An aspartate projected from a helix near the N-terminus of the target, a DUF7673 family protein from Comamonadaceae, and placed a negative charge beside a patch of alanine, leucine, isoleucine and methionine. A helical minibinder of 70 residues was modelled against this surface. All structures and outcomes were computed rather than measured, with each substitution judged from a predicted interface.

Target sequence: MRPWHPTAEQLDALAKLWQLGQGDSSGEKAAAKLLLGLYNGRRFPFDLTDLRLLDEANLARALLVLEMDARPRQEVHELLGMIFQHPRGHFGDEFEWRAYELRLKGRTKKAFLPERARLCPVERV

Starting binder: SEDDEALMRELEEAVERVRRERAAGRPVDRVLYRVLYAQYRQVVETNPDEGNREEAREIVAELERIRAEQ

A model of the two together, with the target as the first chain:
């Protein structure tokens, strides 16, 4: 029987993939696109072959996160908000900024985003 | 409950990893620290079992001491 809430290992994998996904390499963008797909798969469909861009450790993290989010009780942006103690309790604006930066289909218009300085930086939490 | 007991066991296993890394003199994994801190804070604030809340408060204090060292 699967636990009804995420394990520490699954949350660690989620947070580390979020941090990785803030970079500009193909593997880093793949991590960002994976999490965007879990955040909103209709707006940000994920190409499964991008998993091939992840090294062994980050592929293992991706698989843990996929298992965690298969039957979710909380969304990935809410879990990240909990982990990093986001002032609004979730990473919604952070996901929307990342989608905008990556120019994904269904991206948010820049005019609807908060100032970048108000985002929750990874190193601050 | 059974879910609460499984949660507390799983959290304890992860804390033991942090303790082992600290004892070995290695820098504590900042992300894992953040995850554990958040999960134990949630136990303190919301868990219905006073024994679980008391245990979690002790672990939170331990984690805060570990952070202060880093």
């Amino acid at each position: 029987m699967r636990p009804w809430h995420p394990t520490a290992e699954q949350l660690d994998a989620l947070a580390k993939l979020w941090q990785l996904g803030q970079g500009d390499s193909s593997g880093e963008k793949a991590a960002a696109k994976l999490l965007l797909g879990l955040y909103n798969g209709r707006r940000f469909p994920f190409d499964l072959t991008d998993l091939r861009l992840l090294d062994e450790a980050n592929l293992a993290r991706a698989l843990l996160v996929l298992e965690m989010d298969a039957r979710p009780r909380q969304e990935v942006h809410e879990l990240l908000g909990m982990i990093f103690q986001h002032p609004r309790g979730h990473f919604g604006d952070e996901f929307e900024w990342r989608a905008y930066e990556l120019r994904l289909k269904g991206r948010t218009k820049k005019a609807f985003l908060p100032e970048r300085a108000r985002l929750c930086p990874v190193e601050r939490v | 409950s059974e879910d609460d007991e499984a949660l507390m066991r799983e959290l304890e296993e992860a804390v033991e990893r942090v303790r082992r890394e600290r004892a070995a003199g290695r820098p504590v994994d900042r992300v894992l620290y953040r995850v554990l801190y958040a999960q134990y804070r949630q136990v303190v604030e919301t868990n219905p079992d006073e024994g679980n809340r008391e245990e979690a408060r002790e672990i939170v204090a331990e984690l805060e001491r570990i952070r202060a060292e880093q």

The binder's second helix supplied most of the starting contacts, with V31, L32 and V35 gathered around that aspartate, the target's D12. Its first helix ran past the target's H5 and T7.

The first round introduced V31→T/Q39→M in the second helix. V31 had rested against the target's D12, A15 and K16, and Q39 against its A8 and L11. This binder was predicted to bind more strongly than the starting design and became the running best. T31 kept the A15 and K16 contacts and added a hydrogen bond to the target's Q19, while M39 retained the partners of the glutamine. A hydroxyl plausibly suited the polar edge of the site, and methionine its nonpolar part, but their contributions could not be separated.

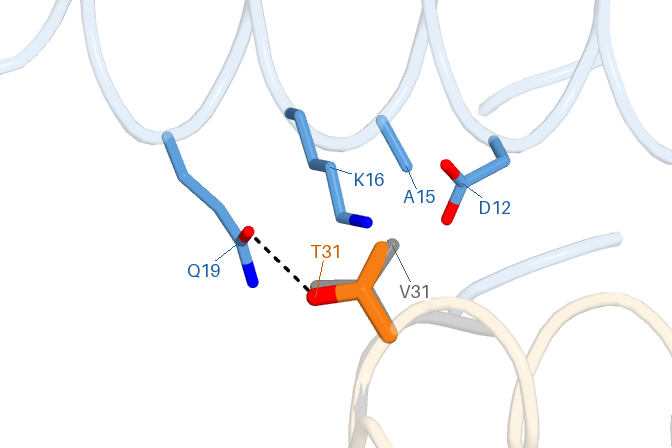
V31→T beside the target's D12, A15, K16 and Q19, with the old side chain in gray, the new one in orange and target residues in blue. Throughout, dashed lines are the polar contacts of just the one model drawn; a bond that most other predictions lack is treated as absent in the text.

Round 2 made T31→D, replacing the threonine that touched the target's A15 and K16 and bonded to Q19. Carrying it, the binder was expected to be much weaker than the running best, and it was discarded. D31 kept those contacts and formed a salt bridge with K16, but it lay close to the target's D12, which lost its packing against the binder's L32 and V35. Repulsion between the carboxylates probably outweighed the salt bridge.

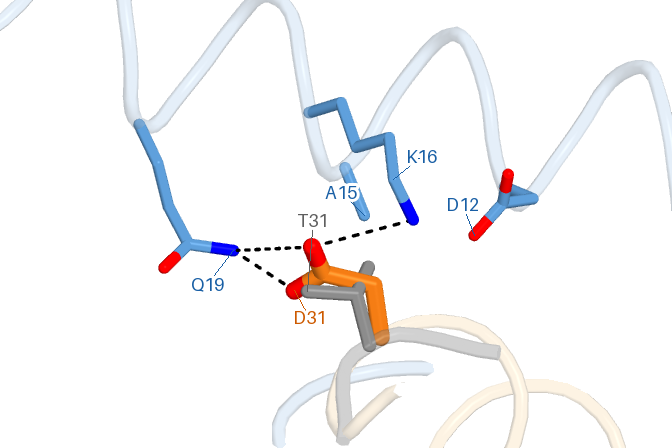
T31→D among the target's D12, A15, K16 and Q19.

Round 3 combined L11→M/D29→L/L32→V. The binder's L11 had no regular partner, its loop residue D29 formed a salt bridge with the target's K16 while lying near D12, and L32 met D12 through both packing and a backbone hydrogen bond. The variant was modelled as engaging the target far less tightly and was dropped. It could not be placed reliably. Losing the salt bridge or shrinking residue 32 might have contributed, though neither was tested alone.

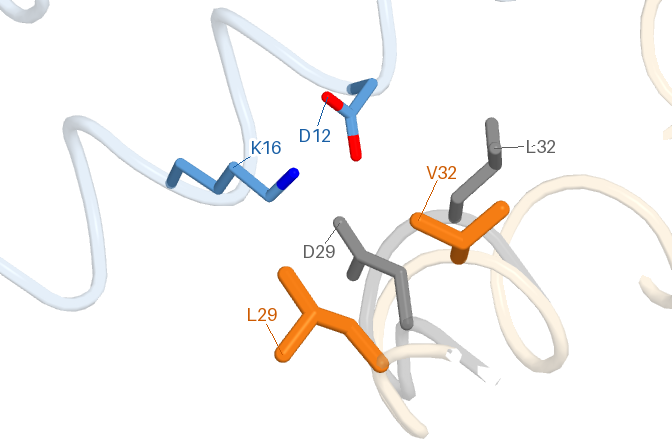
L32→V and D29→L near the target's D12 and K16, with the variant superimposed on the earlier pose.

Round 4 tested Y37→W, at a second-helix position that only grazed the target's Q85. No shift in binding was predicted, so the running best stood. W37 found no lasting partner, and contacts elsewhere were reshuffled, mostly at the binder's N-terminus. The position apparently lay too far toward the margin for a larger ring to help.

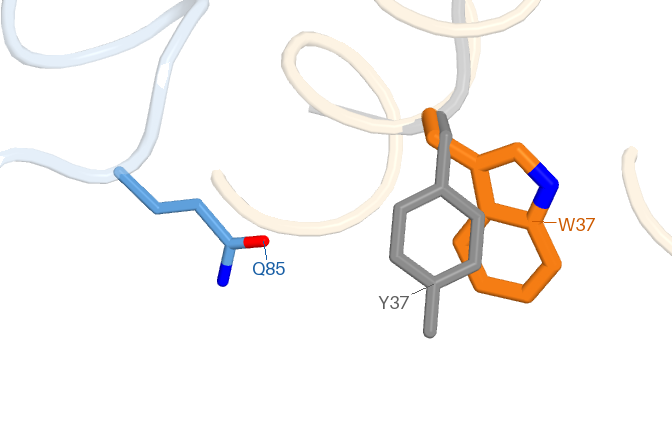
Y37→W near the target's Q85.

In round 5, D3→E/G51→V changed a first-helix aspartate that lay against the target's P3 and a third-helix glycine away from the interface. The model suggested that the pair left recognition essentially unchanged, and it was not retained. E3 merely brushed the target's P3 and H5, V51 stayed out of contact, and the binder's L7 gained a contact with the target's W4.

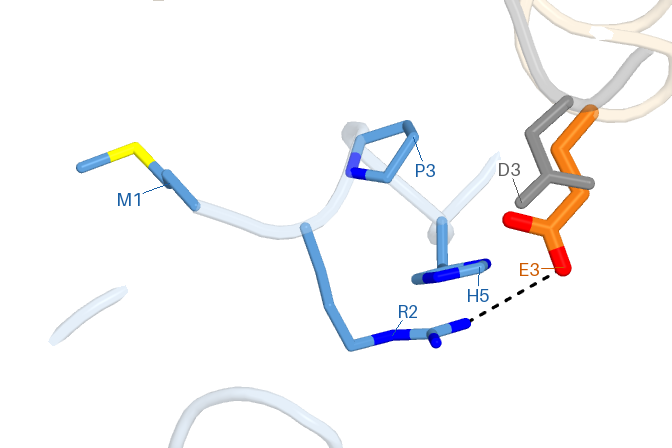
D3→E with the target's M1, R2, P3 and H5.

Round 6 made R34→W/V35→T/Q42→Y along the second helix. R34 had leaned on the target's I83 and F84, V35 on A8, L11, D12 and I83, and Q42 on M82. This binder was predicted to bind far more weakly than the running best and was rejected. No dependable pose emerged. A hydroxyl at position 35 may have been ill suited to its largely nonpolar surroundings, or the new rings may have crowded the surface.

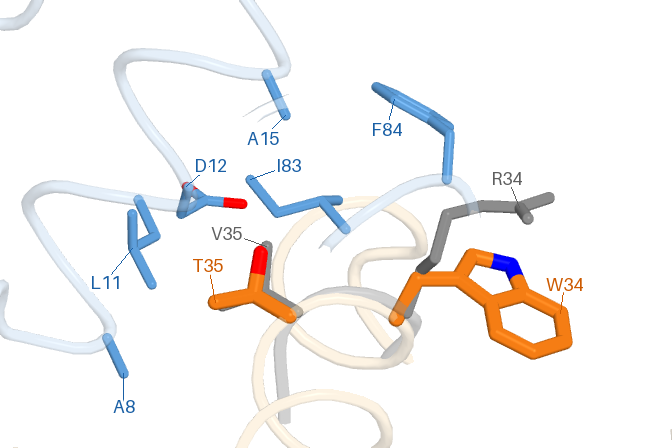
R34→W and V35→T, overlaid on the earlier pose, with the target's A8, L11, D12, A15, I83 and F84.

Round 7 brought in D3→F/A38→L/Q42→R. The original residues touched the target's P3, its M82 and I83, and its M82, respectively. With these substitutions the binder was probably much weaker, according to the model, and they were set aside. Its placement was again uncertain. Extra bulk opposite M82 was a possible cause, but no single substitution could be blamed.

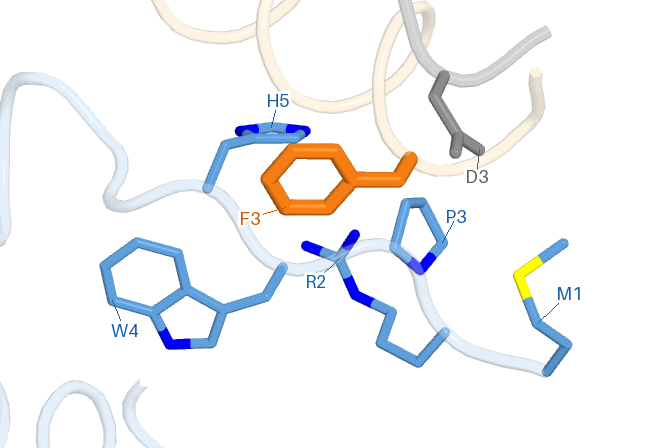
D3→F, overlaid on the earlier pose, beside the target's M1, R2, P3, W4 and H5.

Round 8 tried D3→E/E10→S/E50→P. D3 contacted the target's P3, E10 in the first helix skimmed R2, H5 and T7, and E50 in the third had no regular partner. The variant was computed to engage the target about as tightly as the running best, which stayed in place. E3 met the target's H5 and formed a salt bridge with R73, S10 settled against T7 and hydrogen-bonded to the backbone of A8, and P50 remained apart. The contacts did not explain why these additions brought no gain.

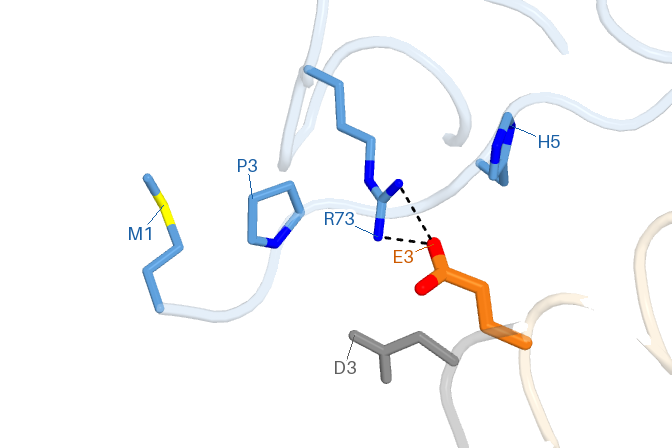
D3→E with the target's M1, P3, H5 and R73.

Round 9 applied E10→R/T31→L/L32→F, altering the loosely engaged E10, the threonine bonded to the target's Q19 and the leucine against its D12. The predicted result was no real change in binding, and none was kept. R10 lay against the target's T7. L31 gave up the hydrogen bond but packed with A15, K16, Q19 and F84, while F32 preserved the D12 interactions and reached A8. Positions 31 and 32 thus seemed able to accommodate larger uncharged side chains.

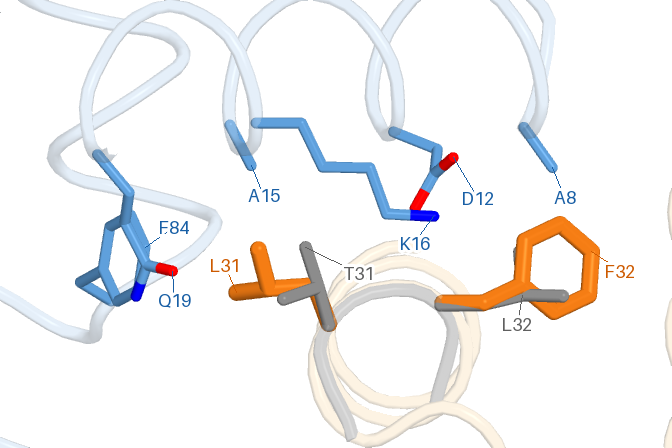
T31→L and L32→F against the target's A8, D12, A15, K16, Q19 and F84.

Round 10 made A14→L in the first helix, where the alanine had only a glancing contact with the target's A8. The model suggested that this greatly hindered recognition, so the alanine stayed. L14 came no more firmly into contact with A8, and although the first helix picked up other contacts, the binder's R34 lost the target's I83 and its D3 lost P3. The larger side chain may have disturbed the seating of the helices, an effect its own contacts did not reveal.

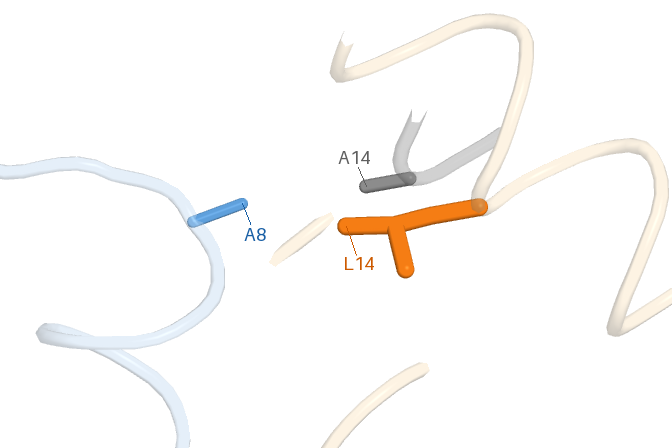
A14→L opposite the target's A8.

Round 11 paired L11→V/L32→H. The binder's L11 made no consistent target contact, whereas L32 sat against the target's D12. This binder was predicted to bind much more weakly and was abandoned. The model found no convincing arrangement for it. Histidine may have been too polar at position 32, or valine, which favors helices less than leucine does, may have unsettled the first helix.

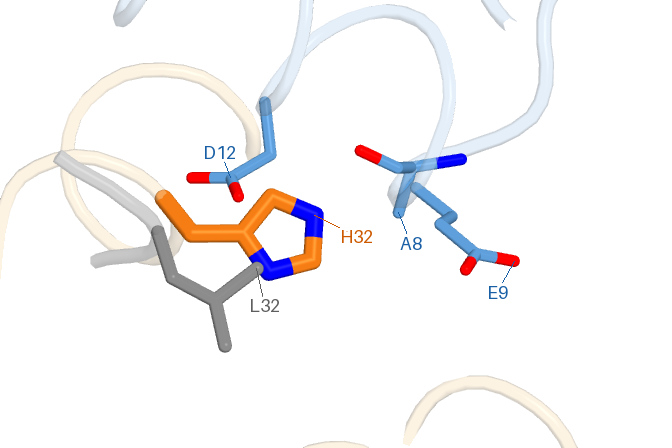
L32→H, superimposed on the earlier pose, near the target's A8, E9 and D12.

Round 12 introduced E10→L/A14→E, at residues in light contact with the target's R2, H5 and T7 and with its A8, respectively. Carrying both, the binder was expected to be far weaker than the running best, and neither was adopted. L10 had no steady partner and E14 still only grazed A8. Enlarging residue 14 was again suspect, although leucine also removed a polar group from position 10.

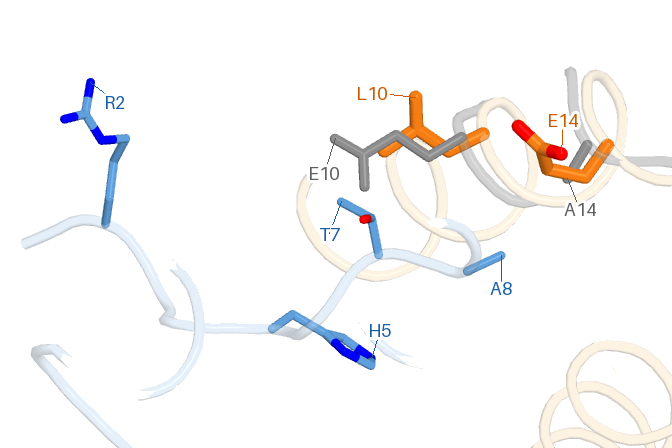
E10→L and A14→E with the target's R2, H5, T7 and A8.

Round 13 made E10→D, shortening the side chain that skimmed the target's R2, H5 and T7. The binder bearing it was modelled as engaging the target more tightly and became the running best. D10 fitted against T7 and hydrogen-bonded to the backbone of A8, although the binder's D3 and V35 lost contact with the target's P3 and A8. A short carboxylate is well suited to accepting a bond from an exposed amide at the start of a helix. Serine had also bonded to A8 in round 8 without a net gain, so charge or geometry may have mattered too, unless the accompanying substitutions had masked a benefit.

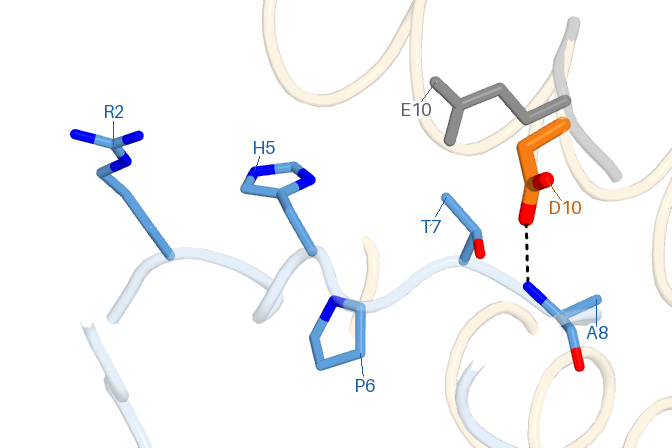
E10→D with the target's R2, H5, P6, T7 and A8.

Round 14 tested L7→R/A14→E in the first helix, where L7 rested on the target's H5 and A14 lay just within reach of its A8. A decline in binding was predicted, and the pair was discarded. R7 kept the H5 contact, E14 packed against A8, and the binder's R34 reached the target's V125. These contacts did not account for the decline, but it fitted the earlier signs that position 14 preferred a small residue.

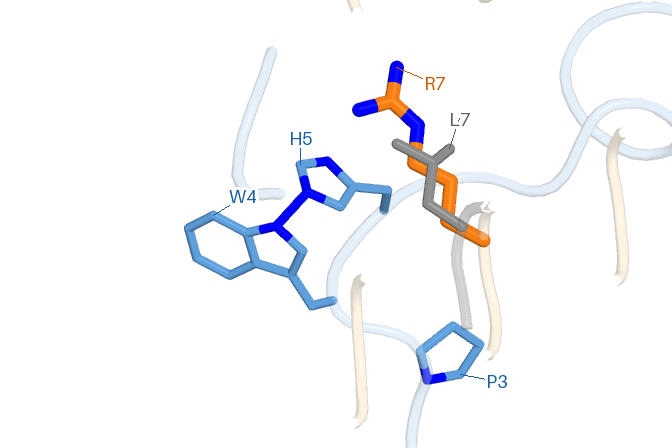
L7→R beside the target's P3, W4 and H5.

Round 15 examined A38→L alone, replacing the alanine that faced the target's M82 and I83. The model suggested that it hindered recognition, and it was not kept. L38 touched the same residues, and the binder's V35 regained the target's A8. The helix probably approached the target closely here, leaving little use for added bulk even on a hydrophobic patch.

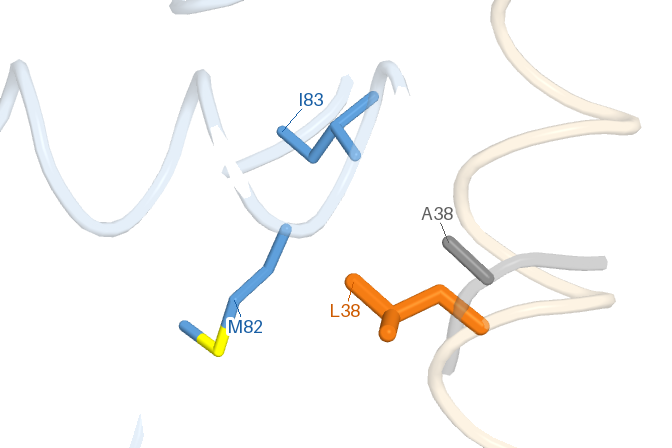
A38→L against the target's M82 and I83.

Round 16 combined D10→P/L32→F/L36→D. D10 bonded to the backbone of the target's A8, L32 lay against D12, and L36 lightly touched A8. This binder was predicted to bind far more weakly than the running best and was rejected. Its pose could not be established. Since F32 had been tolerated in round 9, the likelier causes were proline, which removed the bonding side chain and could distort the helix, or the new charge at position 36.

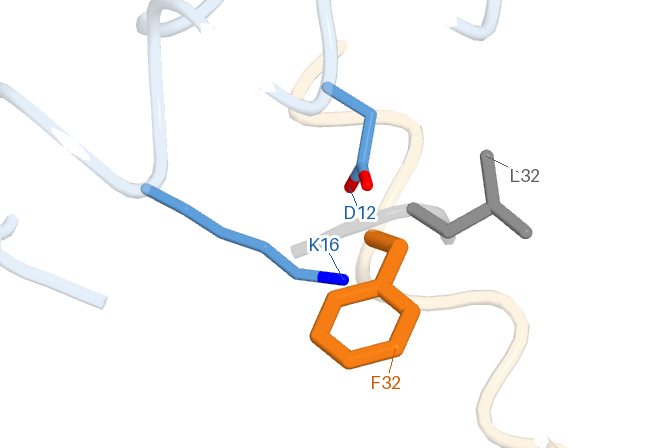
L32→F, overlaid on the earlier pose, with the target's D12 and K16.

Round 17 made D3→E/R22→V/L32→F. D3 by then only brushed the target's R2 and H5, R22 in the first helix had no regular partner, and L32 still met D12. With this set the binder was predicted to be stronger, and it became the running best. E3 formed a salt bridge with the target's R73, F32 added A8 to its D12 interactions, and V35 recovered its A8 contact, while V22 stayed clear of the target. Longer reach and broader packing were plausible reasons, but E3 and F32 had each appeared in neutral rounds, and no substitution could be credited alone.

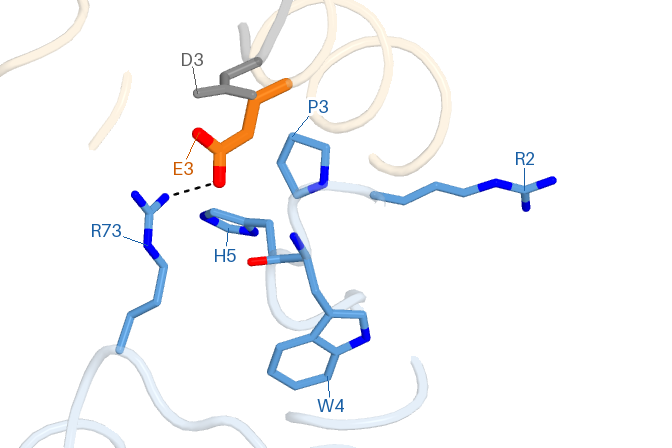
D3→E with the target's R2, P3, W4, H5 and R73.

That design was the best overall. It carried D3→E/E10→D/R22→V/V31→T/L32→F/Q39→M, had a confidently modelled interface, and was predicted to bind far more strongly than the starting binder.

Final binder: SEEDEALMRDLEEAVERVRREVAAGRPVDRTFYRVLYAMYRQVVETNPDEGNREEAREIVAELERIRAEQ

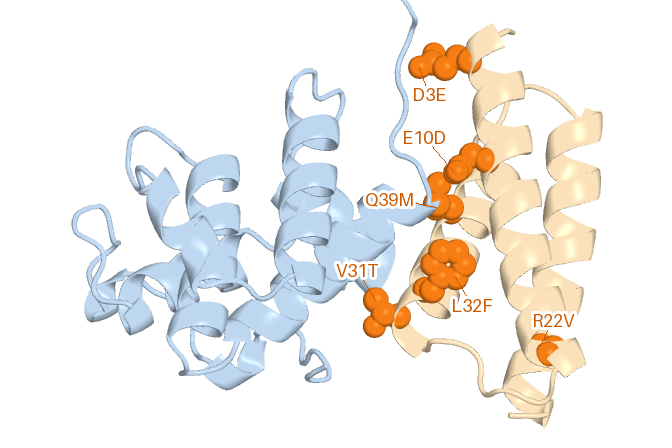
The final complex, with the target in pale blue, the binder in pale orange and side chains that differ from the start as orange spheres.

The predictions favored a binder whose second helix covered the target's A8, L11, D12, M82 and I83 with mostly nonpolar side chains: phenylalanine or leucine at 32, valine at 35, a small alanine at 38 and methionine at 39. Position 31 suited an uncharged residue, with threonine able to bond to the target's Q19. On the first helix they favored a short aspartate at 10, bonded to the backbone of the target's A8, and alanine at 14. Around the rim, the best model paired the binder's E3, D29 and R30 with the target's R73, K16 and E123, and laid the binder's L7 against H5, R34 against I83 and F84, and Q42 against M82, though none of these was tested alone. The clearest things to avoid were a negative charge at 31, next to the target's D12, and added bulk at 14 or 38.